Target, 30S ribosomal protein S13 from Burkholderiales (possibly one domain of it): MSMAATTKVVSDRELEIAFLGTNFGGADHRKLIEIGVLKKAAGHHCGHTLTRIMIGLKLIGTRGNVLKRGRELLGAAYHELMLNGG

Starting binder, an antibody Fv: VH: EVQLVESGGGLVKPGGSLRLSCAASGFDDDYEYIHWVRQTPEKRLEWVATINLFINATYFPDSVKGRFTISRDNAKNSLYLQMNSLRAEDTAVYYCARSFEDDDNPGFVGLDVWGQGTTVTVSS VL: DIVMTQTPLSLSVTPGQPASISCKSSQRLVDDKDNNMLNWYLQKPGQSPQLLIYYASKRASGVPDRFSGSGSGTDFTLKISRVEAEDVGVYYCMQTLRASLTFGGGTKVEIK

The predicted pose of the binder on its target:
């Protein structure tokens, strides 16, 4: 069973391909997109490359607006937080 | 119509360099992956490079990493495969190919457009 | 790297008869969304490869329904229900589960 609820929205394979060849080699890619989409929803800045990765994953639009898939990812992340944080 | 046309193949001595071109036309999307796949004289197909055109990130197998690079000319809608330190085993027909995506797989589903290929011969 | 093994190396088929090609992978090709990330390609003489099948069983646009793909996990089969002269060439399987794409060794199909 997947440990991350957001895997049902963006698979581990999708993350591998989306981060292919980037400088994020040692980072937790799933955490990066979860935090990144949350930042964009709150109107905050994300790095140029991460923003383009999120656009390519169809999580945000080219103007930084959160798309349906991005809202689904935030919903899954929030639901997992509520289950774990009590 | 989406088309890919390779060029730049030829005969080169071991240790030499060659630059291949992949000219793309008819693409509707801003977010695509382009791959280089080569076919050896024994007819084996081998992947040798990928570029994510949206972020310009590149990826290579260990066999060519450090020797091959991809560059891009946005004005001409062309990709270049720079091949350095060529070896006899790099002899092949080089294809560029586009992968397609769907809702389940924004990255790779399959290679739906292939160019005609350009022949590279590395021989002393 | 994921190793892709095709059998047989070649087939000689009487026109109108069926053909079957096997592809086995060293790892399961199922992604987190239950898609089998396996393609089949045909390279006709003098041409570049063309996509026939993706997701192990889905025909690409314009591919005749005499081509069918099946299998899951590590074992995959391409079937041609009635081989025609235009089906001559080399068939390759390829996995796209990983970005490091790997192909099978090819199966040459000829008309007897």
């Amino acid at each position: 069973m997947s440990m991350a609820a957001t895997t049902k929205v963006v698979s581990d394979r999708e993350l591998e391909i989306a981060f292919l060849g980037t400088n994020f080699g040692g980072a937790d890619h799933r955490k990066l997109i979860e935090i990144g989409v949350l930042k964009k929803a709150a109107g905050h800045h994300c790095g140029h490359t991460l923003t383009r990765i999120m656009i390519g994953l169809k999580l945000i639009g080219t103007r930084g607006n959160v798309l349906k898939r991005g809202r689904e990812l935030l919903g899954a992340a929030y639901h997992e937080l509520m289950l774990n944080g009590g | 119509e989406v088309q890919l046309v390779e060029s730049g193949g030829g005969l080169v001595k071991p240790g030499g360099s060659l630059r291949l071109s992949c000219a793309a036309s008819g693409f509707d999307d801003d977010y695509e992956y382009i791959h280089w796949v080569r076919q050896t004289p024994e007819k084996r197909l081998e992947w040798v490079a990928t570029i994510n055109l949206f972020i310009n990130a590149t990826y290579f197998p260990d066999s060519v990493k450090g020797r091959f690079t991809i560059s891009r000319d946005n004005a001409k809608n062309s990709l270049y495969l720079q091949m350095n330190s060529l070896r006899a085993e790099d002899t092949a027909v080089y294809y560029c190919a586009r992968s397609f995506e769907d809702d389940d797989n924004p990255g790779f589903v399959g290679l739906d457009v292939w160019g005609q290929g350009t022949t590279v011969t590395v021989s002393s | 790297d994921i190793v892709m093994t095709q059998t047989p190396l070649s087939l000689s088929v009487t026109p109108g008869q069926p053909a079957s090609i096997s592809c086995k992978s060293s790892q399961r090709l199922v992604d987190d969304k239950d898609n089998n990330m396996l393609n089949w390609y045909l390279q006709k003489p003098g041409q570049s490869p063309q996509l026939l099948i993706y997701y192990a069983s889905k025909r690409a646009s314009g591919v005749p329904d005499r081509f069918s793909g099946s299998g899951s996990g590590t074992d995959f089969t391409l079937k041609i229900s009635r081989v025609e002269a235009e089906d001559v060439g080399v068939y390759y399987c390829m996995q796209t589960l990983r970005a490091s794409l790997t192909f099978g060794g090819g199966t040459k199909v000829e008309i007897k």

Heavy- and light-chain residues carry the prefixes H: and L:, and target residues have none. Numbering is sequential along each chain.

The site is mostly helical. CDR-L1, CDR-L3 and CDR-H3 gather around the charged stretch from Asp12 to Glu16, while H:Tyr33, H:Phe108, H:Tyr59 and L:Ala99 cover the hydrophobic Ile17 and Leu20. The heavy chain also reaches a second stretch, Arg52 to Lys58.

All structures and binding outcomes here are computed, and none has been checked by experiment. Each variant is made from the best design so far, called the baseline.

## Variant 1

True or false: H:Y59R with L:R98K strengthens binding?

False; predicted binding gets far weaker. In the baseline, H:Tyr59 rests against Leu20 and L:Arg98 forms a salt bridge with Glu16. The variant cannot be placed reliably on the target, so no new contacts explain the loss. Both substitutions are dropped.

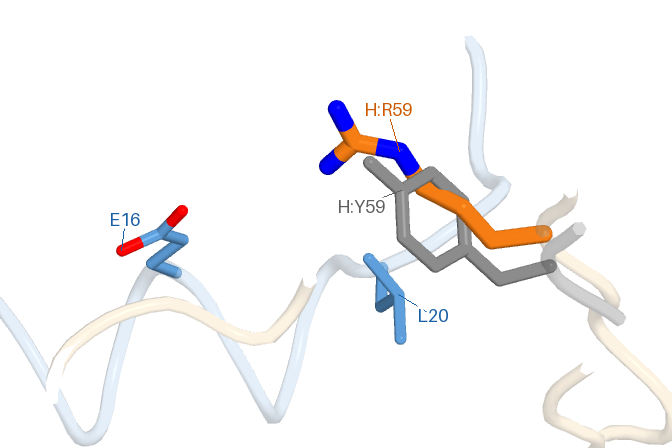
H:Y59R near Glu16 and Leu20, with the old side chain gray, the new one orange and target residues blue. Each close-up shows one of several predicted models, with close polar atoms joined by dashes; the text counts only contacts that most of the models share.

## Variant 2

Does the L:M37W variant bind more tightly or more loosely than the baseline?

More tightly, by prediction, and it becomes the baseline. In CDR-L1, methionine only grazes Arg13, whereas tryptophan packs against it. A broad aromatic ring plausibly suits arginine's flat, charged end. The gain comes although H:Asn105 loses its hydrogen bond to Arg13 and H:Pro106 its packing on Glu14.

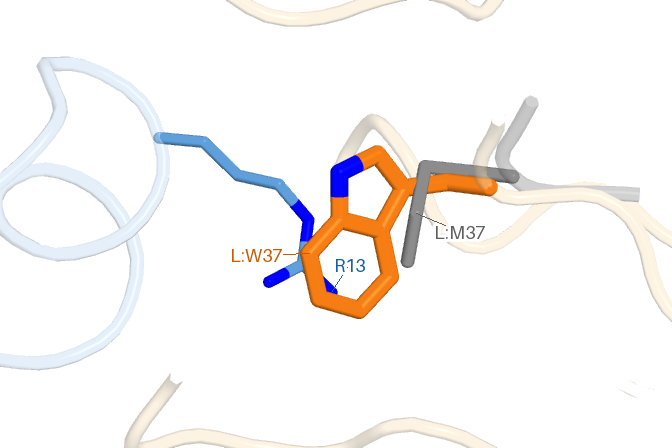
L:M37W beside Arg13.

## Variant 3

Would L:T96I with L:L97F make binding worse or better?

Better, in the model, and both are carried forward. These CDR-L3 positions keep their backbone hydrogen bonds to Arg13, and L:Phe97 now also lies against it. That added contact may help, but neither substitution can be credited alone.

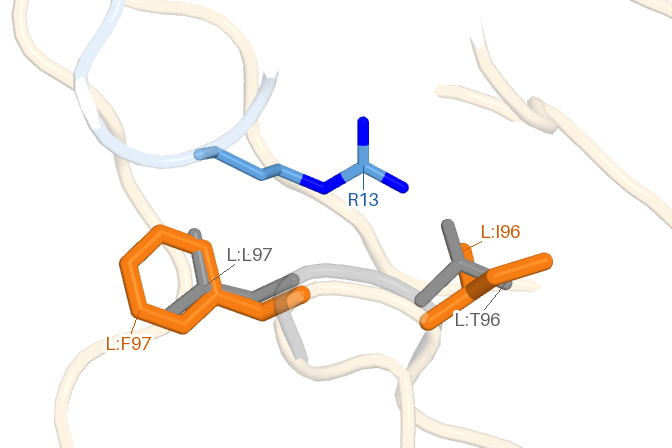
L:T96I and L:L97F around Arg13.

## Variant 4

How would you characterise the effect of H:F108V with L:W37E?

Unfavourable: predicted binding suffers, and the baseline stays. In CDR-H3, H:Val108 retains the backbone hydrogen bond to Arg13 and the contact with Ile17. L:Glu37 still touches Arg13 and even adds a salt bridge. Losing two large aromatic surfaces may cost more than that charge pair returns.

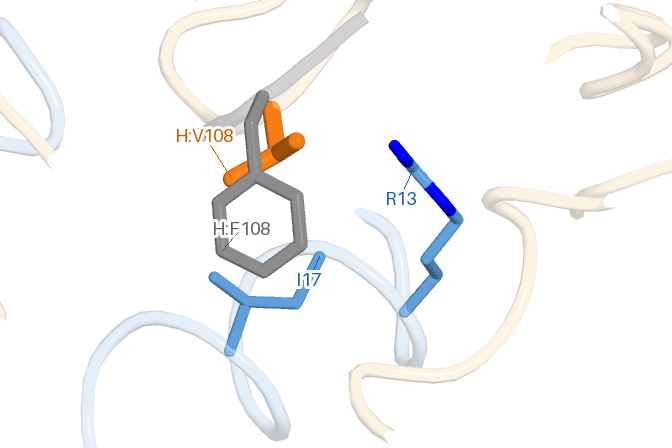
H:F108V with Arg13 and Ile17.

## Variant 5

True or false: L:R98H strengthens binding?

False; predicted binding is essentially unchanged, so arginine stays. Histidine still lies against Glu16, with a hydrogen bond replacing the salt bridge, while L:Phe97 loses its packing on Arg13. A polar partner seems sufficient for Glu16.

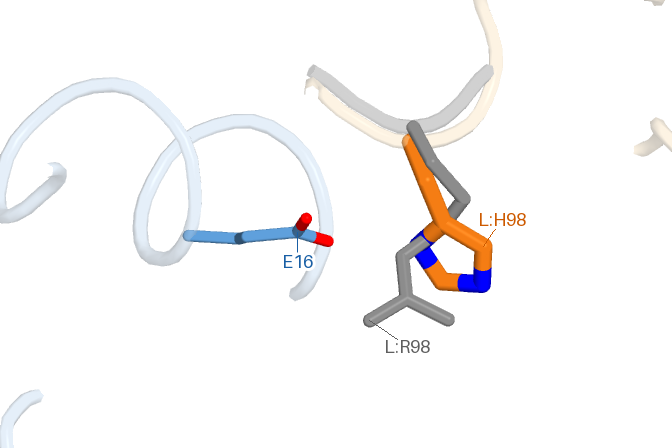
L:R98H beside Glu16.

## Variant 6

Does H:Y59V with L:A99H tighten or loosen binding?

Neither; the variant is expected to bind about as well and is not kept. Both positions still touch Leu20, L:His99 adds a hydrogen bond to Glu16, and H:Tyr31 gains contact with Ile55. In this pairing, a smaller hydrophobic residue apparently serves in place of H:Tyr59.

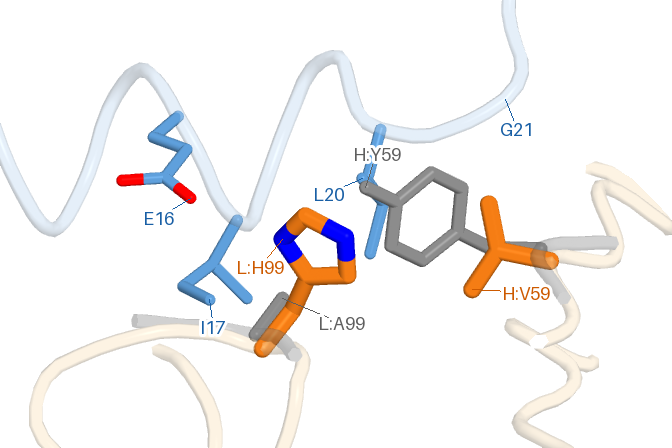
H:Y59V and L:A99H with Glu16, Ile17, Leu20 and Gly21.

## Variant 7

Hypothetically, would H:A57H make this binder worse or better?

Worse, by prediction, so alanine stays. This CDR-H2 residue sits against the target loop at Gly21. Histidine touches both Gly21 and Thr22 and hydrogen-bonds to their backbones, but L:Phe97 stops packing on Arg13. The added contacts do not explain the decline; perhaps the extra bulk shifts how the binder sits.

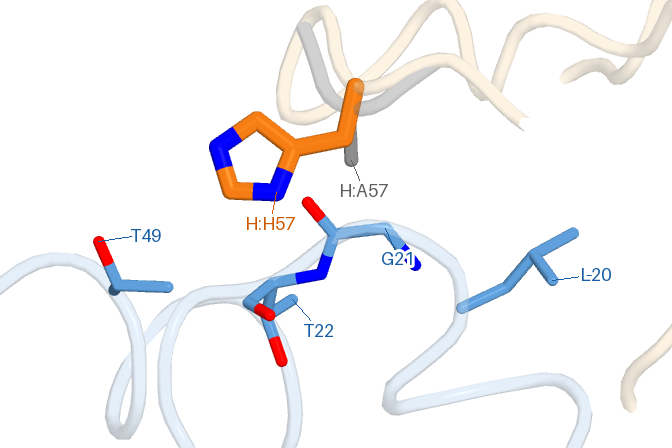
H:A57H near Leu20, Gly21, Thr22 and Thr49.

## Variant 8

What is the effect of H:E32Q with H:F54L?

Favourable: modelled binding improves, and both join the baseline. In CDR-H2, H:Leu54 keeps the packing on Arg52 and Ile55 but loses the backbone hydrogen bond to Arg52. In CDR-H1, H:Glu32 skims Gly56 and Lys58, and glutamine skims only Gly56. These contacts neither explain the gain nor show which substitution supplies it.

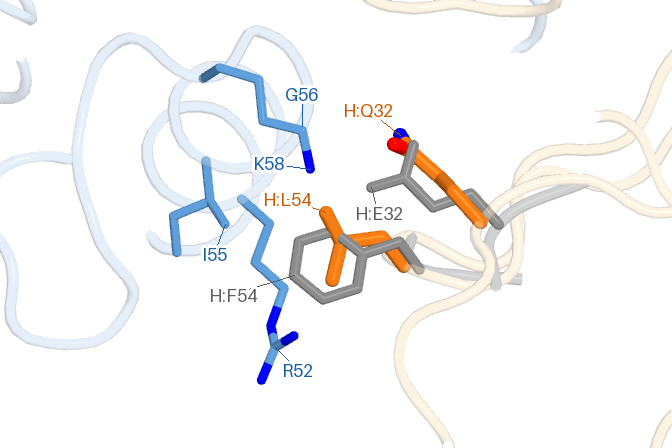
H:E32Q and H:F54L with Arg52, Ile55, Gly56 and Lys58.

## Variant 9

True or false: L:R98K alone strengthens binding?

False; computed binding is much the same, and the baseline stands. Lysine preserves the salt bridge to Glu16 without arginine's packing. This points to H:Y59R, which puts a charge by hydrophobic Leu20, as the likelier problem in variant 1, although the baseline has since changed.

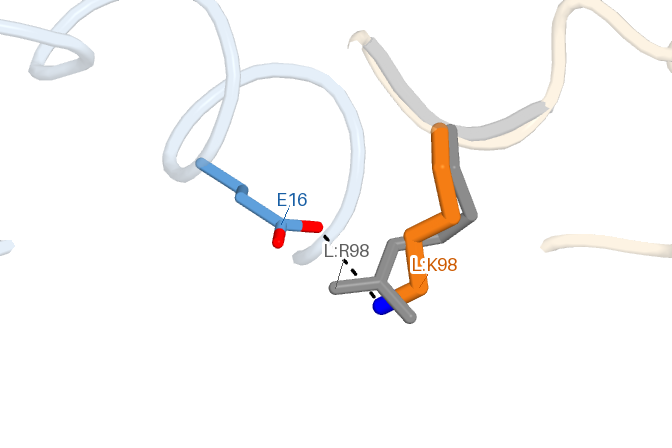
L:R98K beside Glu16.

## Variant 10

With H:N105H and L:W37T, is binding tighter or looser?

Neither, the model suggests, and the pair is set aside. H:Asn105 in CDR-H3 only brushes Glu14, and histidine finds no lasting contact. L:Thr37 still meets Arg13, now joined by L:Asp31, which may offset the missing ring. Elsewhere, H:Leu54 and H:Ile55 lose their packing on Arg52.

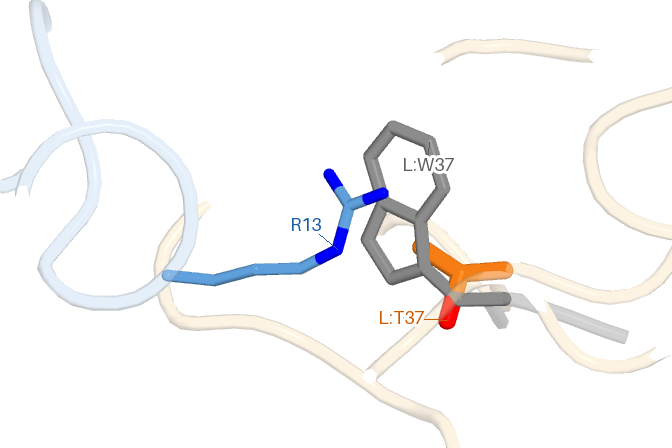
L:W37T beside Arg13.

## Variant 11

Would H:E101L make binding worse or better?

Neither worse nor better, as predicted, so glutamate stays. This CDR-H3 residue forms a salt bridge with Lys58 in the starting design but hardly reaches Gly56 or Lys58 in the baseline. Leucine also just grazes Lys58, so there seems little to lose.

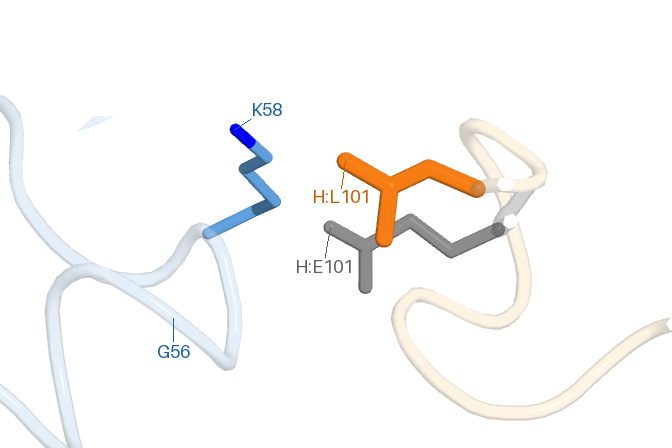
H:E101L near Gly56 and Lys58.

## Variant 12

How does H:P106S with L:W37L affect binding?

The predicted effect is neutral, and neither is kept. At H:106 in CDR-H3, proline's packing on Leu57, Lys58 and Arg69 gives way to serine's backbone and side-chain hydrogen bonds to Glu14. L:Leu37 stays against Arg13, and H:Asn105 regains its hydrogen bond there. Polar gains may balance lost packing.

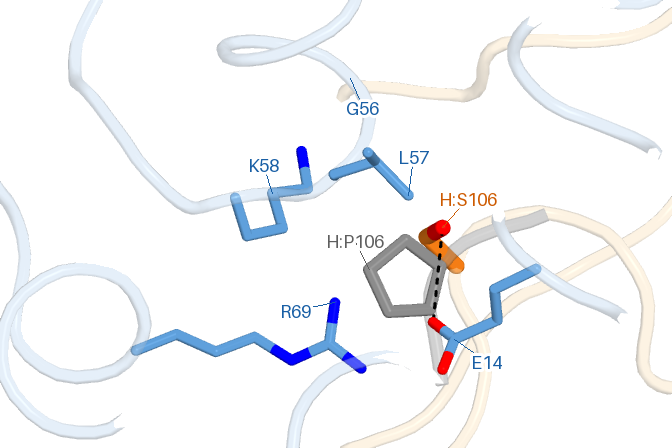
H:P106S with Glu14, Leu57, Lys58 and Arg69.

## Variant 13

True or false: H:P106S alone strengthens binding?

False; modelled binding is essentially unchanged, and proline remains. Serine again hydrogen-bonds to Glu14, this time retaining contact with Leu57. Comparison with variant 12 suggests that leucine can stand in for L:Trp37 in this background.

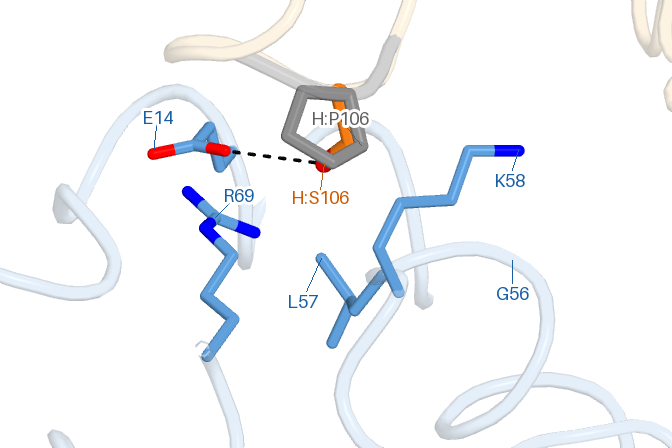
H:P106S alone, with Glu14, Leu57, Lys58 and Arg69.

## Variant 14

Does the variant with H:N105D and L:W37M bind more tightly or more loosely?

Neither; it is predicted to match the baseline, which stays. H:Asp105 gains a salt bridge to Arg13 but presses against the like-charged Glu14. L:Met37 and L:Asp31 both pack on Arg13. These contacts may explain why undoing an earlier gain has no clear cost.

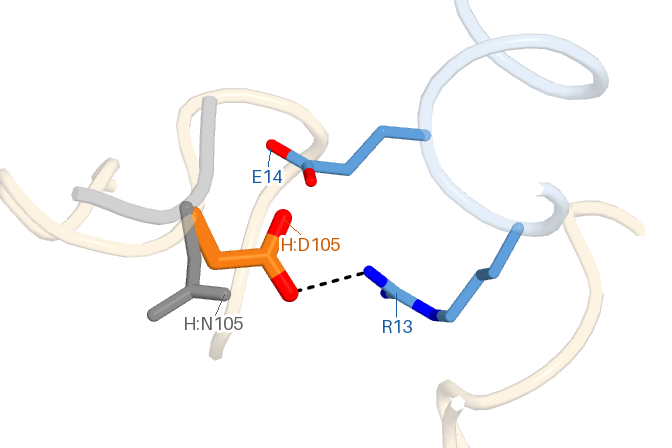
H:N105D with Arg13 and Glu14.

## Variant 15

Hypothetically, would H:N105H with L:F97L be worse or better?

Neither, by computation, so the baseline holds. Like asparagine, H:His105 scarcely reaches Glu14. L:Leu97 gives up the packing on Arg13 but keeps the backbone hydrogen bond. The ring looks dispensable here, a reason not to credit it alone for variant 3.

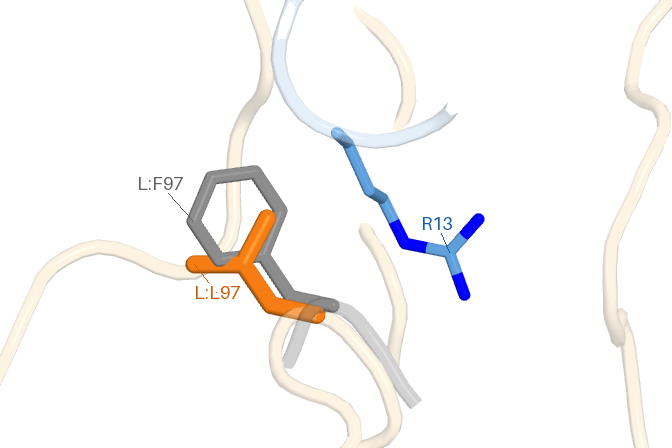
L:F97L beside Arg13.

## Variant 16

How would you characterise H:I55V with L:F97R?

Neutral: predicted binding is unaltered, and neither is adopted. In CDR-H2, H:Val55 keeps contact with Arg52 and exchanges Ile53 for Thr49. L:Arg97 retains both the packing and the backbone hydrogen bond to Arg13 despite their like charges, suggesting a tolerant position.

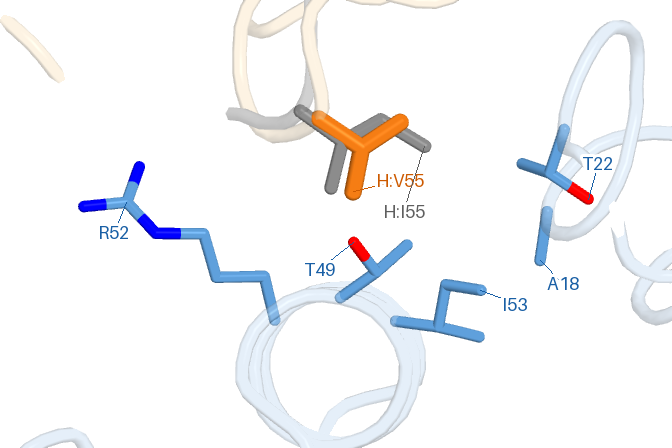
H:I55V near Thr49, Arg52 and Ile53.

## Variant 17

True or false: H:Q32L with L:I96Y strengthens binding?

False; predicted binding gets weaker, and both are dropped. H:Leu32 sits more firmly against Gly56, and L:Tyr96 keeps the backbone hydrogen bond to Arg13. However, H:Asp104 loses its backbone hydrogen bond to Arg69, and L:Asp32 its packing on Ser11. The bulkier tyrosine may disturb nearby loops, but either substitution could be responsible.

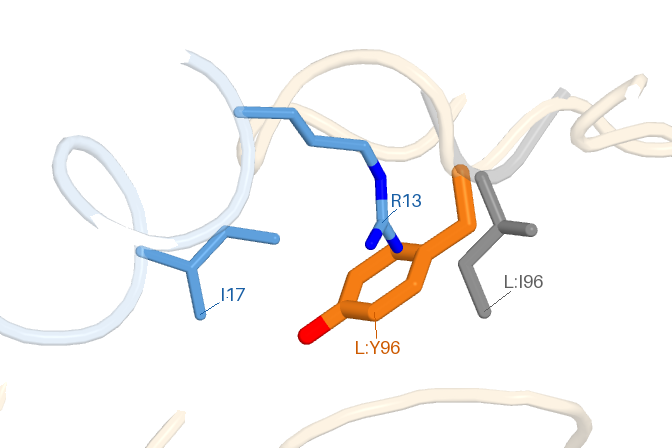
L:I96Y with Arg13 and Ile17.

## Variant 18

Does H:F108Y make binding tighter or looser?

Neither; expected binding is about the same, and phenylalanine stays. Tyrosine preserves the backbone hydrogen bond to Arg13 and the packing on Ile17, so its hydroxyl seems tolerated. Hydrogen bonds from H:Asp104 to Arg69 and from L:Asp32 to Asp12 disappear without evident cost.

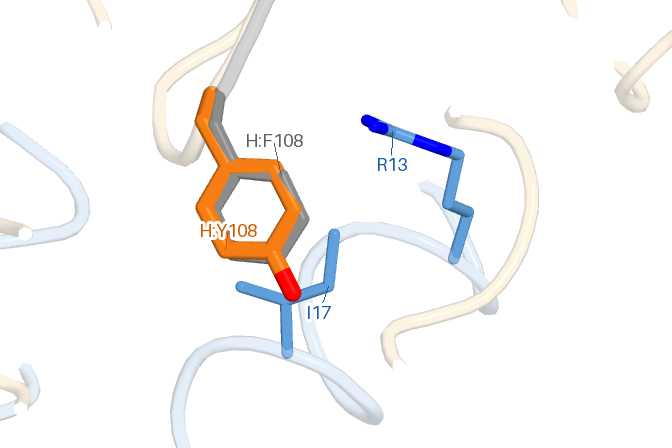
H:F108Y with Arg13 and Ile17.

## What the target wants

The best design overall is variant 8: VH: EVQLVESGGGLVKPGGSLRLSCAASGFDDDYQYIHWVRQTPEKRLEWVATINLLINATYFPDSVKGRFTISRDNAKNSLYLQMNSLRAEDTAVYYCARSFEDDDNPGFVGLDVWGQGTTVTVSS VL: DIVMTQTPLSLSVTPGQPASISCKSSQRLVDDKDNNWLNWYLQKPGQSPQLLIYYASKRASGVPDRFSGSGSGTDFTLKISRVEAEDVGVYYCMQIFRASLTFGGGTKVEIK

It carries H:E32Q, H:F54L, L:M37W, L:T96I and L:L97F. Its interface is modelled with confidence, and it is predicted to bind far better than the starting design.

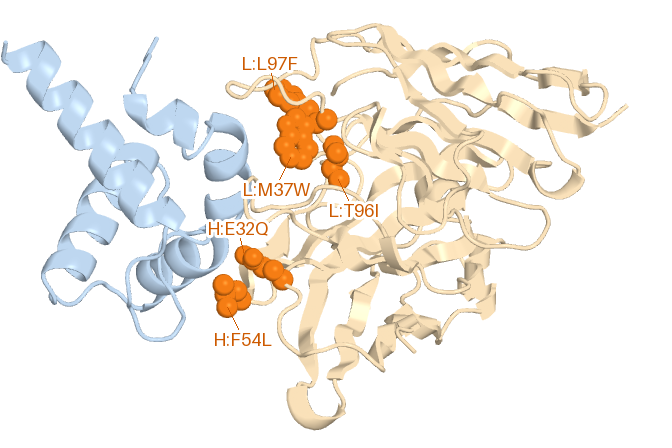
The final complex, with the target pale blue, the binder pale orange and side chains that differ from the start as orange spheres.

The predictions favour a binder that surrounds Arg13, with backbone hydrogen bonds from H:108, L:96 and L:97 and side-chain packing from L:37. Tryptophan at L:37 is the only substitution that helps in isolation, although smaller uncharged residues serve in later combinations. Isoleucine is the best-supported choice at L:96, while L:97 accepts varied side chains.

Around this centre, they favour an aromatic residue at H:108 against Ile17, tyrosine or valine at H:59 against Leu20, and a positive or hydrogen-bonding partner for Glu16 at L:98. H:57 fares better small beside Gly21, and aliphatic residues at H:54 and H:55 suit the helix around Arg52.

They disfavour histidine at H:57 and, by inference, arginine at H:59, along with the pairs H:F108V with L:W37E and H:Q32L with L:I96Y. An added hydrogen bond or salt bridge does not by itself promise better predicted binding at this site.